User: The target is small ribosomal subunit protein bS20, from the Terrabacteria group.

Target sequence: MPQRAHMEKHLRQTRKRTLRNRTRRRDMKEAVRAVVEAAQAGNADAVKGALPQAQQAIDKAARHGIIHPNTAGRRKSRLVARVRRMLEQE

Starting nanobody, numbered sequentially along the chain: QVQLQESGGGLVQAGGSLRLSCKASGIDFELYFFTWYRQAPGKERELVALITASGARVTVDSVKGRFTISRDNVQNTVYLEMNNLKPEDTAVYYCNAAKRGSRGQYWGQGTQVTVSS

Predicted structure:
Amino acid sequence: MPQRAHMEKHLRQTRKRTLRNRTRRRDMKEAVRAVVEAAQAGNADAVKGALPQAQQAIDKAARHGIIHPNTAGRRKSRLVARVRRMLEQE
Amino acid sequence: QVQLQESGGGLVQAGGSLRLSCKASGIDFELYFFTWYRQAPGKERELVALITASGARVTVDSVKGRFTISRDNVQNTVYLEMNNLKPEDTAVYYCNAAKRGSRGQYWGQGTQVTVSS
């Protein structure tokens, strides 16, 4: 019975960690989508205000292994370039 | 004629809750991106939260976990649920609407939120 109790505790902790990671991934995707949609609406002030939150969500995702750590800078740079292009086309 | 009318502001003690509403008329509500801004006396207006036409949301760090933005496409209303309010949340709160391909933005007149310690 002790070996079974250790396995059951491990499974609970793994499930809890998995749910937190799903939330972090969803938060990153949602924040990025929100900034892109603000740029599509031509709302430069909303982009300026929301872009730091999307960048923080990308960094948080990298810290927790949701995305490869080496890609955080590139993703942030691509997001900035993308939203800048959208605002210039307006 | 486009109108955004904020409501739900008031005086509340620290730790309290308020729910702001932004009722929109004269627009095709489902196509619009909505933003809550706030401005405290002597400070620049700052973004608090936004919600897109597709339902994507951003909330700034200073209010994350305490404020929630949502929208009701049936009642053409955007909400800001504010919990665990602090004196530094005291400001006039403004609703803003914009849509893809539009040059214009629409603003409400604002609603005062005052949080006493």

Advisor: All structures and outcomes here come from a predictive model, not from binding measurements.

User: The first step makes the binder replacements V58I, A98T and K99R. In CDR2, V58 rests on target A31, A50 and Q53; the two CDR3 residues only graze the target. What happens?

Advisor: The variant ranks better and becomes the working design. I58 additionally reaches target A34, while T98 meets A41 and hydrogen-bonds to N43. Fuller coverage of these alanines may help, though no single replacement can be credited.

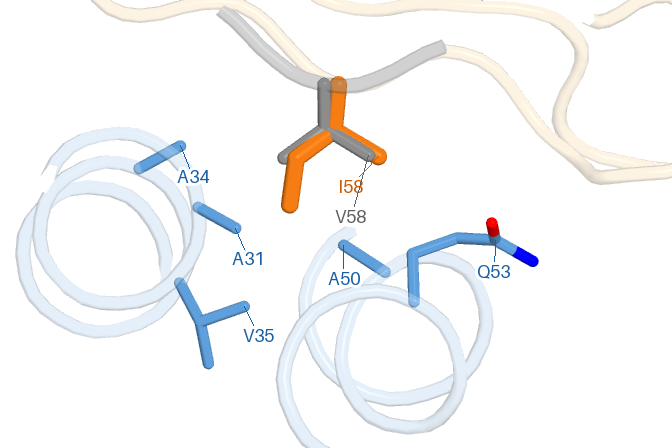
V58I near target A31, A34, A50 and Q53, with the old side chain gray, the new orange and the target blue. These views use one predicted model apiece and draw its polar contacts as dashes; the text goes by what most predictions agree on, which may be fewer bonds.

User: What about T35M, T52K, R57N and S102F? T52 hydrogen-bonds to target E37, R57 forms a salt bridge with E30, and the others make little contact.

Advisor: This is a far poorer predicted binder, with no reliable placement on the target. Crowding or lost polar bonds could be responsible.

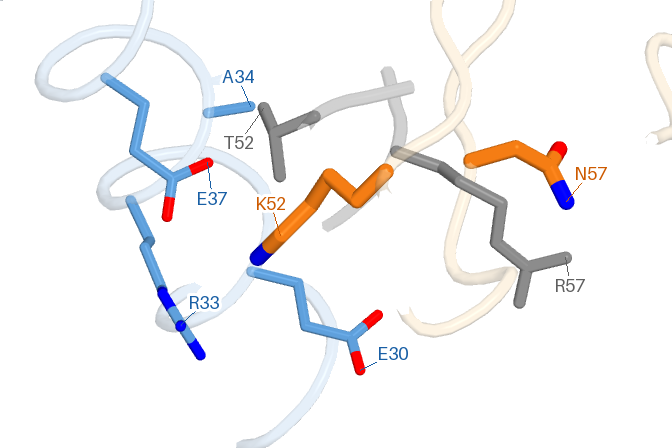
T52K and R57N beside target E30, A34 and E37.

User: And F33W with G101L? F33, in CDR1, covers target A38, A41, N43 and A46; G101 skims Q40 and A41.

Advisor: The pair is predicted to destabilize the complex greatly, leaving its arrangement uncertain. Both residues grow, perhaps beyond the space available.

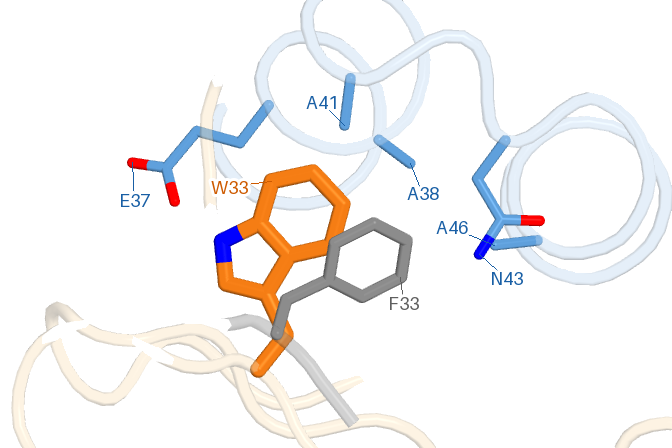
F33W beside target A38, A41, N43 and A46.

User: Next come A56S, I58V, T98A and R100K. A56 lies against target R33 and A34, R100 against Q40, and the other two reverse earlier replacements.

Advisor: They come out behind the working design in the prediction. Positions 56 and 58 both lose target A34, and 98 loses its hydrogen bond. Thinner nonpolar packing may contribute.

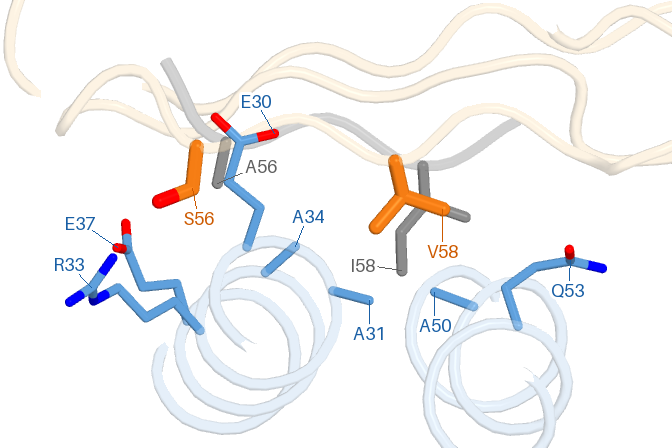
I58V and A56S near target A31, R33, A34 and A50.

User: How do F33E, R100Y and S102M fare? F33 covers the patch around target A38, R100 leans on Q40, and S102 brushes A41.

Advisor: The ranking hardly moves, so the working design stays. E33 keeps target A38 and hydrogen-bonds to N43, while Y100 and M102 make little or no contact. An aromatic ring at 33 seems dispensable.

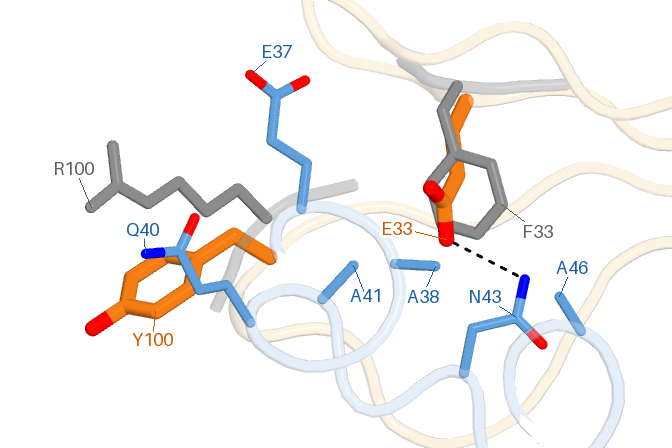
F33E and R100Y near target A38, Q40 and N43.

User: What about I58S and N96P? I58 spans target A31, A34, A50 and Q53, while N96 just reaches N43.

Advisor: The variant ranks about level and is not adopted. S58 keeps only target A50, and P96 has no lasting contact. New interactions, including binder D61 bonding to target Q53, may compensate.

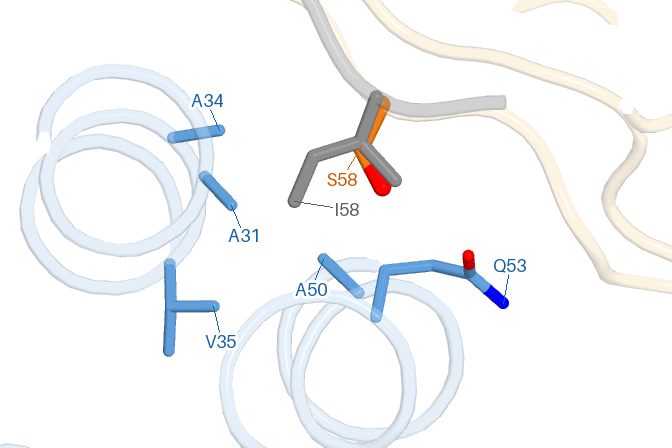
I58S beside target A31, A34, A50 and Q53.

User: Now L50F, G55Y, R99K and S102G. L50 sits loosely over target A34, A46 and A50, G55 skims E30 and R33, and the others brush A41.

Advisor: This combination is predicted to bind more weakly. F50 settles onto four target alanines and G102 forms a backbone bond with A41, but binder L47, T52 and R100 each lose packing. The gains may come at their expense.

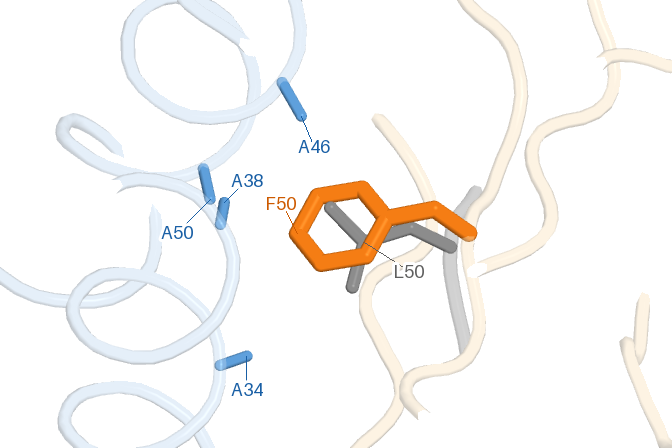
L50F beside target A34, A38, A46 and A50.

User: And L50I, G55A, A56L and R57K? L50 and G55 touch lightly, A56 meets target R33 and A34, and R57 bonds to E30.

Advisor: The result ranks far worse. I50 contacts target A50, but L56 trades A34 for E30, and A55 and K57 make no stable contact. The larger residue at 56 may displace the loop.

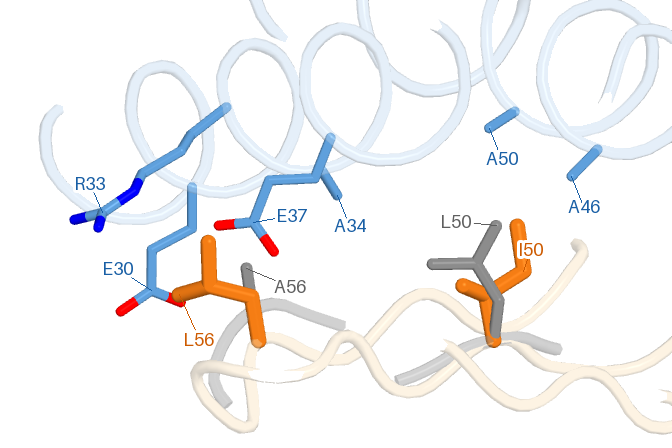
A56L and L50I near target E30, R33, A34 and A50.

User: What of R99I and G101Q, where the old residues only graze target A41 and, for G101, Q40?

Advisor: Predicted binding is essentially unchanged, and neither is kept. Both positions remain peripheral, which may explain the tolerance. A new salt bridge from binder R103 to target E90 brings no overall gain.

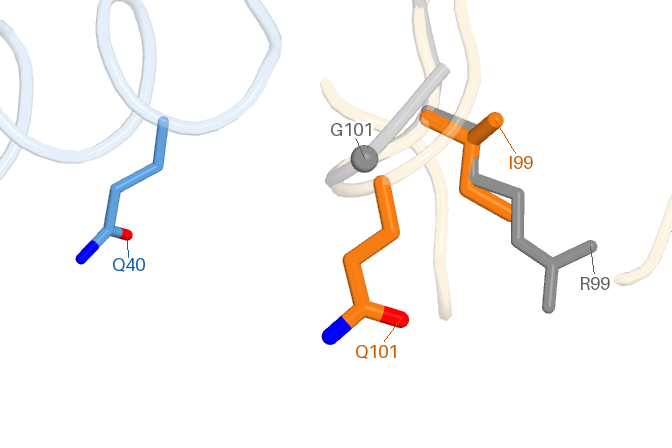
G101Q and R99I near target Q40.

User: Next are F33Y, L50I, R100H and G101P. F33 covers the target's A38 patch, R100 rests on Q40, and the others touch lightly.

Advisor: The variant comes out far behind in the prediction. Y33 hydrogen-bonds to target N43 but loses A46, and P101 takes over Q40 from position 100. These modest shifts do not explain so large a drop.

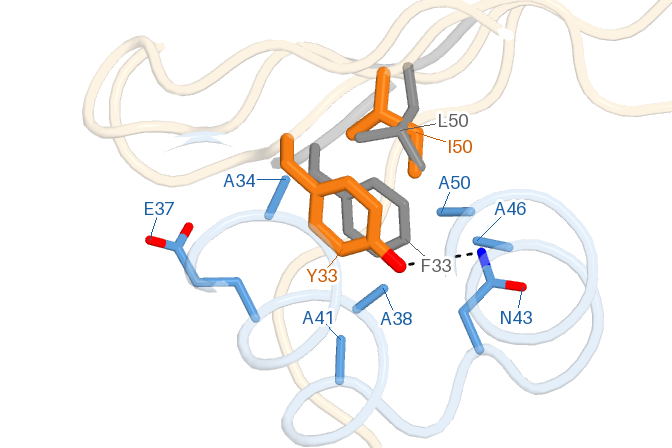
F33Y and L50I near target A38, N43, A46 and A50.

User: How about L50F, T59M, T98W and S102W? T98 touches target A41 and bonds to N43; the others are barely engaged.

Advisor: It ranks about the same, leaving the working design in place. F50 and W98 spread across the target's alanines, while binder F33 loses target A38, N43 and A46. The new rings seem to take over surface that was already covered.

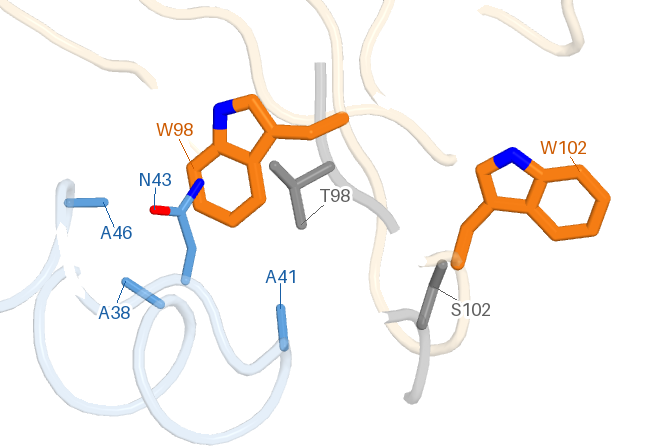
T98W and S102W near target A38, A41, N43 and A46.

User: Then T52A, G55N, T98A and S102R? T52 touches target A34 and bonds to E37, T98 bonds to N43, and the others make glancing contact.

Advisor: This is a better predicted binder, and all four carry forward. Both threonine hydrogen bonds disappear, but A52 still meets target E37, and binder S54 gains packing against target R33. A smaller residue at 52 may let CDR2 settle better, though its effect is not isolated.

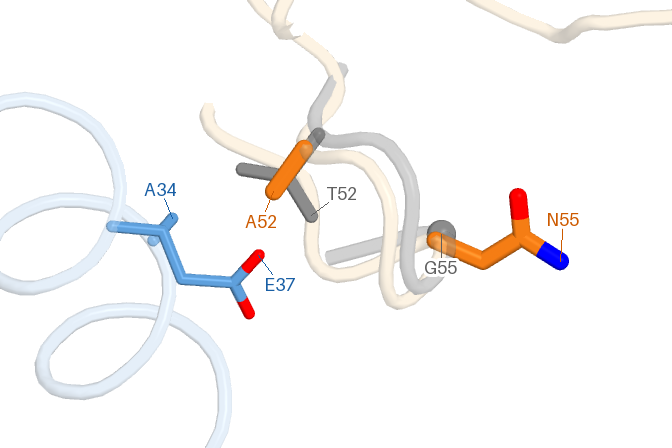
T52A and G55N near target A34 and E37.

User: What about E30R and F33V in CDR1? The binder's own E30 has no lasting contact, while F33 now lies on target E37, A38 and A46.

Advisor: The pair is predicted to stabilize the complex and joins the working design. V33 meets target E37 and A41, while binder L47 and L50 gain packing on target A46 and A34, respectively. Valine may allow a closer fit; R30 stays off the interface, though its charge could matter.

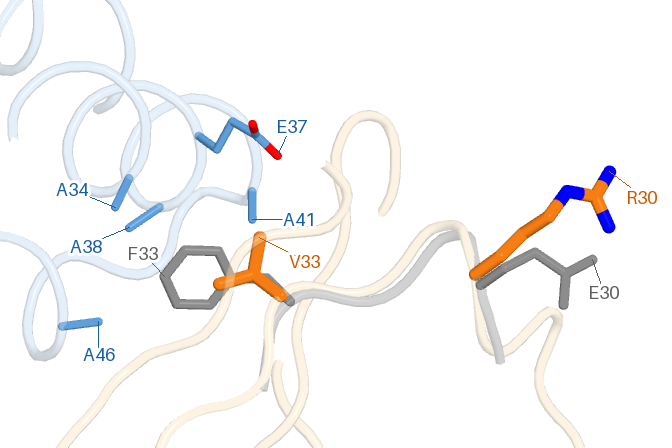
F33V and binder E30R, with target E37, A38, A41 and A46.

User: Now S54H and A56Y. S54 hydrogen-bonds to target R33 and E37, and A56 nestles against E30, R33 and A34.

Advisor: They are predicted to bind much more weakly. Y56 adds hydrogen bonds to target D27 and Q53, but H54 loses the bond to R33 and the backbone bond to E37. Bulk probably disturbs a close fit against the helix.

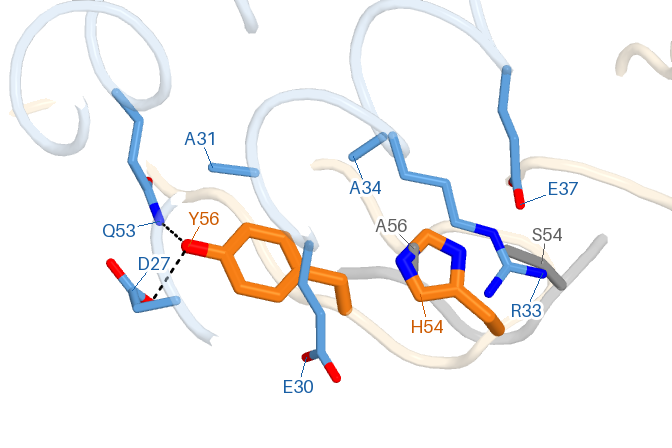
A56Y and S54H near target D27, R33, E37 and Q53.

User: And S54D, R100N, G101Q and Q105N? Besides S54's bonds, R100 rests on target Q40, G101 grazes it, and Q105 bonds to N43.

Advisor: This ranks far worse. D54 forms a salt bridge with target R33 but sits near the negative E37, a likely repulsion. N100 and Q101 find new backbone partners on the target, while N105 loses its bond.

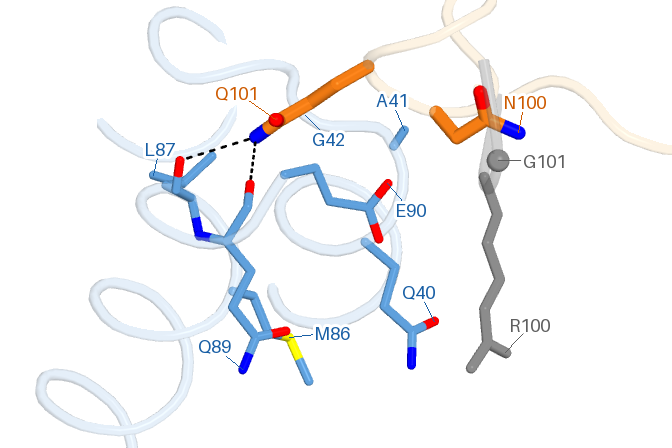
G101Q and R100N near target Q40, A41, L87 and Q89, with the old binder overlaid on the new pose.

User: What about L50W, S54V and A56W? L50 and A56 both contact target A34, and S54 links R33 and E37.

Advisor: The variant falls far behind in the prediction, with no dependable binding arrangement. Two tryptophans may overcrowd the helix, and valine lacks serine's hydrogen-bonding hydroxyl.

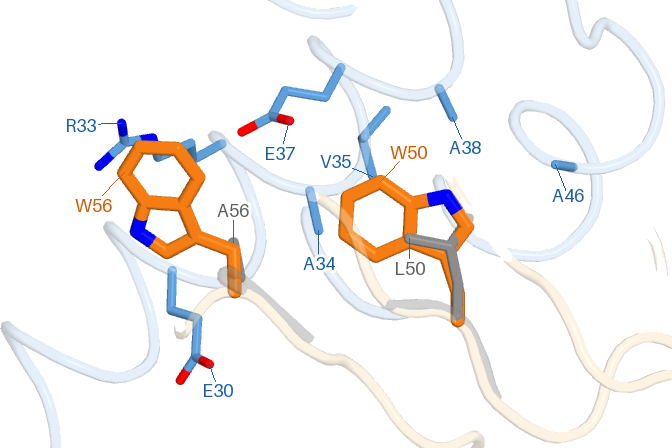
A56W and L50W near target R33, A34 and E37, with the variant overlaid on the earlier design's pose.

User: How do T35G, S54H and A56L do? T35 skims target N43 and A46, while S54 and A56 sit against the helix around R33.

Advisor: They are predicted to destabilize the complex severely, and the binder's position is unresolved. Enlarging 54 and 56 is again a plausible cause.

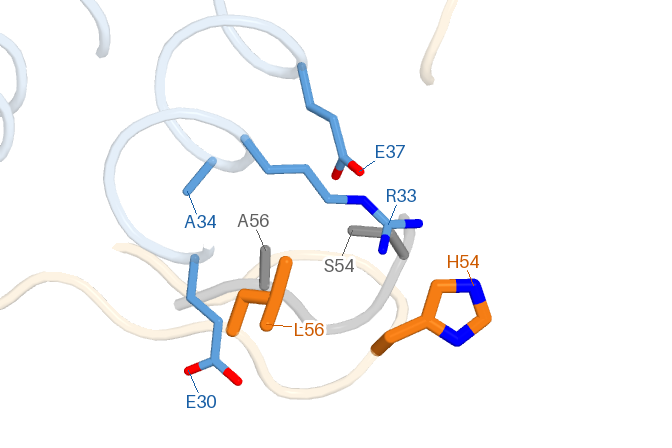
A56L and S54H beside target E30, R33, A34 and E37.

User: And R57M with A98G? R57 holds target E30 by a salt bridge and a backbone hydrogen bond; A98 brushes A41 and N43.

Advisor: The prediction is about even, so neither is adopted. M57 keeps the backbone bond, and G98 remains marginal. The salt bridge therefore seems dispensable.

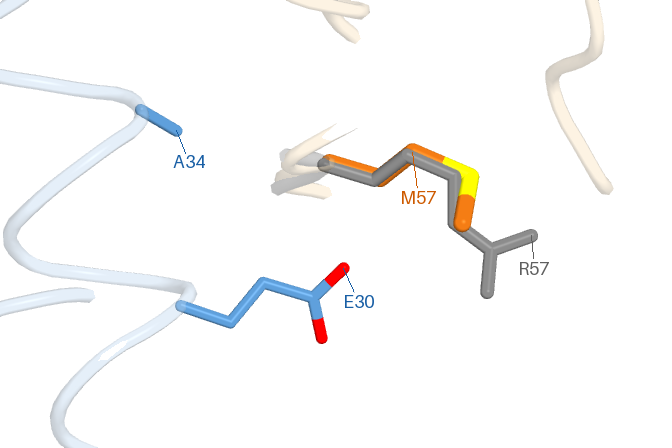
R57M beside target E30 and A34.

User: What about A98N and R100G? A98 is barely engaged, and R100 leans on target Q40.

Advisor: The pair makes a poorer predicted binder. N98 gains packing on target A41 and N43, but G100 only grazes Q40, and binder Q105 loses its bond to target N43. Those losses may outweigh the gain.

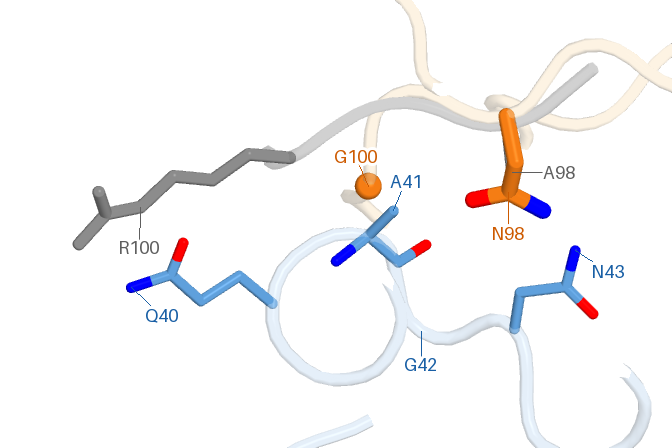
A98N and R100G near target Q40, A41 and N43.

User: Which design is best overall?

Advisor: The working design reached with E30R and F33V ranks far better than the start, with a confidently predicted interface. It also carries T52A, G55N, V58I, K99R and S102R, while position 98 is back to alanine.

Final sequence: QVQLQESGGGLVQAGGSLRLSCKASGIDFRLYVFTWYRQAPGKERELVALIAASNARITVDSVKGRFTISRDNVQNTVYLEMNNLKPEDTAVYYCNAARRGRRGQYWGQGTQVTVSS

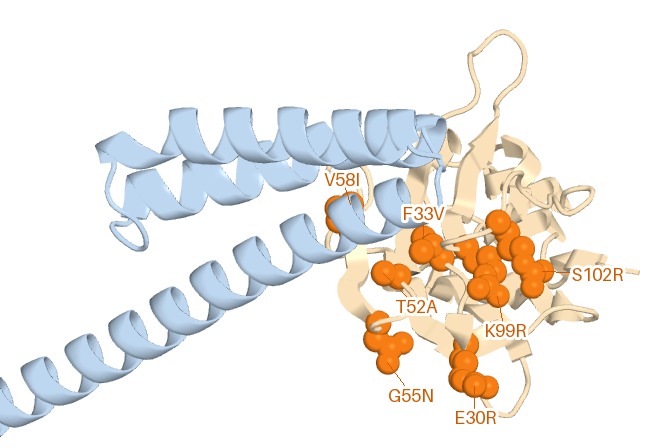
The final complex, with the target pale blue, the binder pale orange and side chains differing from the start as orange spheres.

User: What does this target want from a binder?

Advisor: The predictions favor compact side chains against its alanine-rich helices, although replacements came in groups, so individual preferences are inferred.

CDR2 carries much of the interface. Binder S54 supplies a small hydrogen-bonding side chain for target R33 and E37, and A52 and A56 fit closely beside it. Every variant changing 54 or 56 ranks worse. Position 57 bonds through its backbone to target E30 and tolerates methionine.

Nonpolar binder V33, L47, L50 and I58 cover the target's alanines, though 33 and 58 also accept polar residues in some combinations. In the framework, binder Y37, R45 and D61 make polar contacts with target A46, D45 and Q56, respectively. In CDR3, the predictions favor keeping R100 against target Q40 and Q105 bonded to N43, with N96 also bonding there.

They argue against bulk at binder 54 and 56, a negative charge facing target E37, and rings larger than phenylalanine at binder 33. Extra contacts from large aromatic residues bring no predicted gain in any combination tried.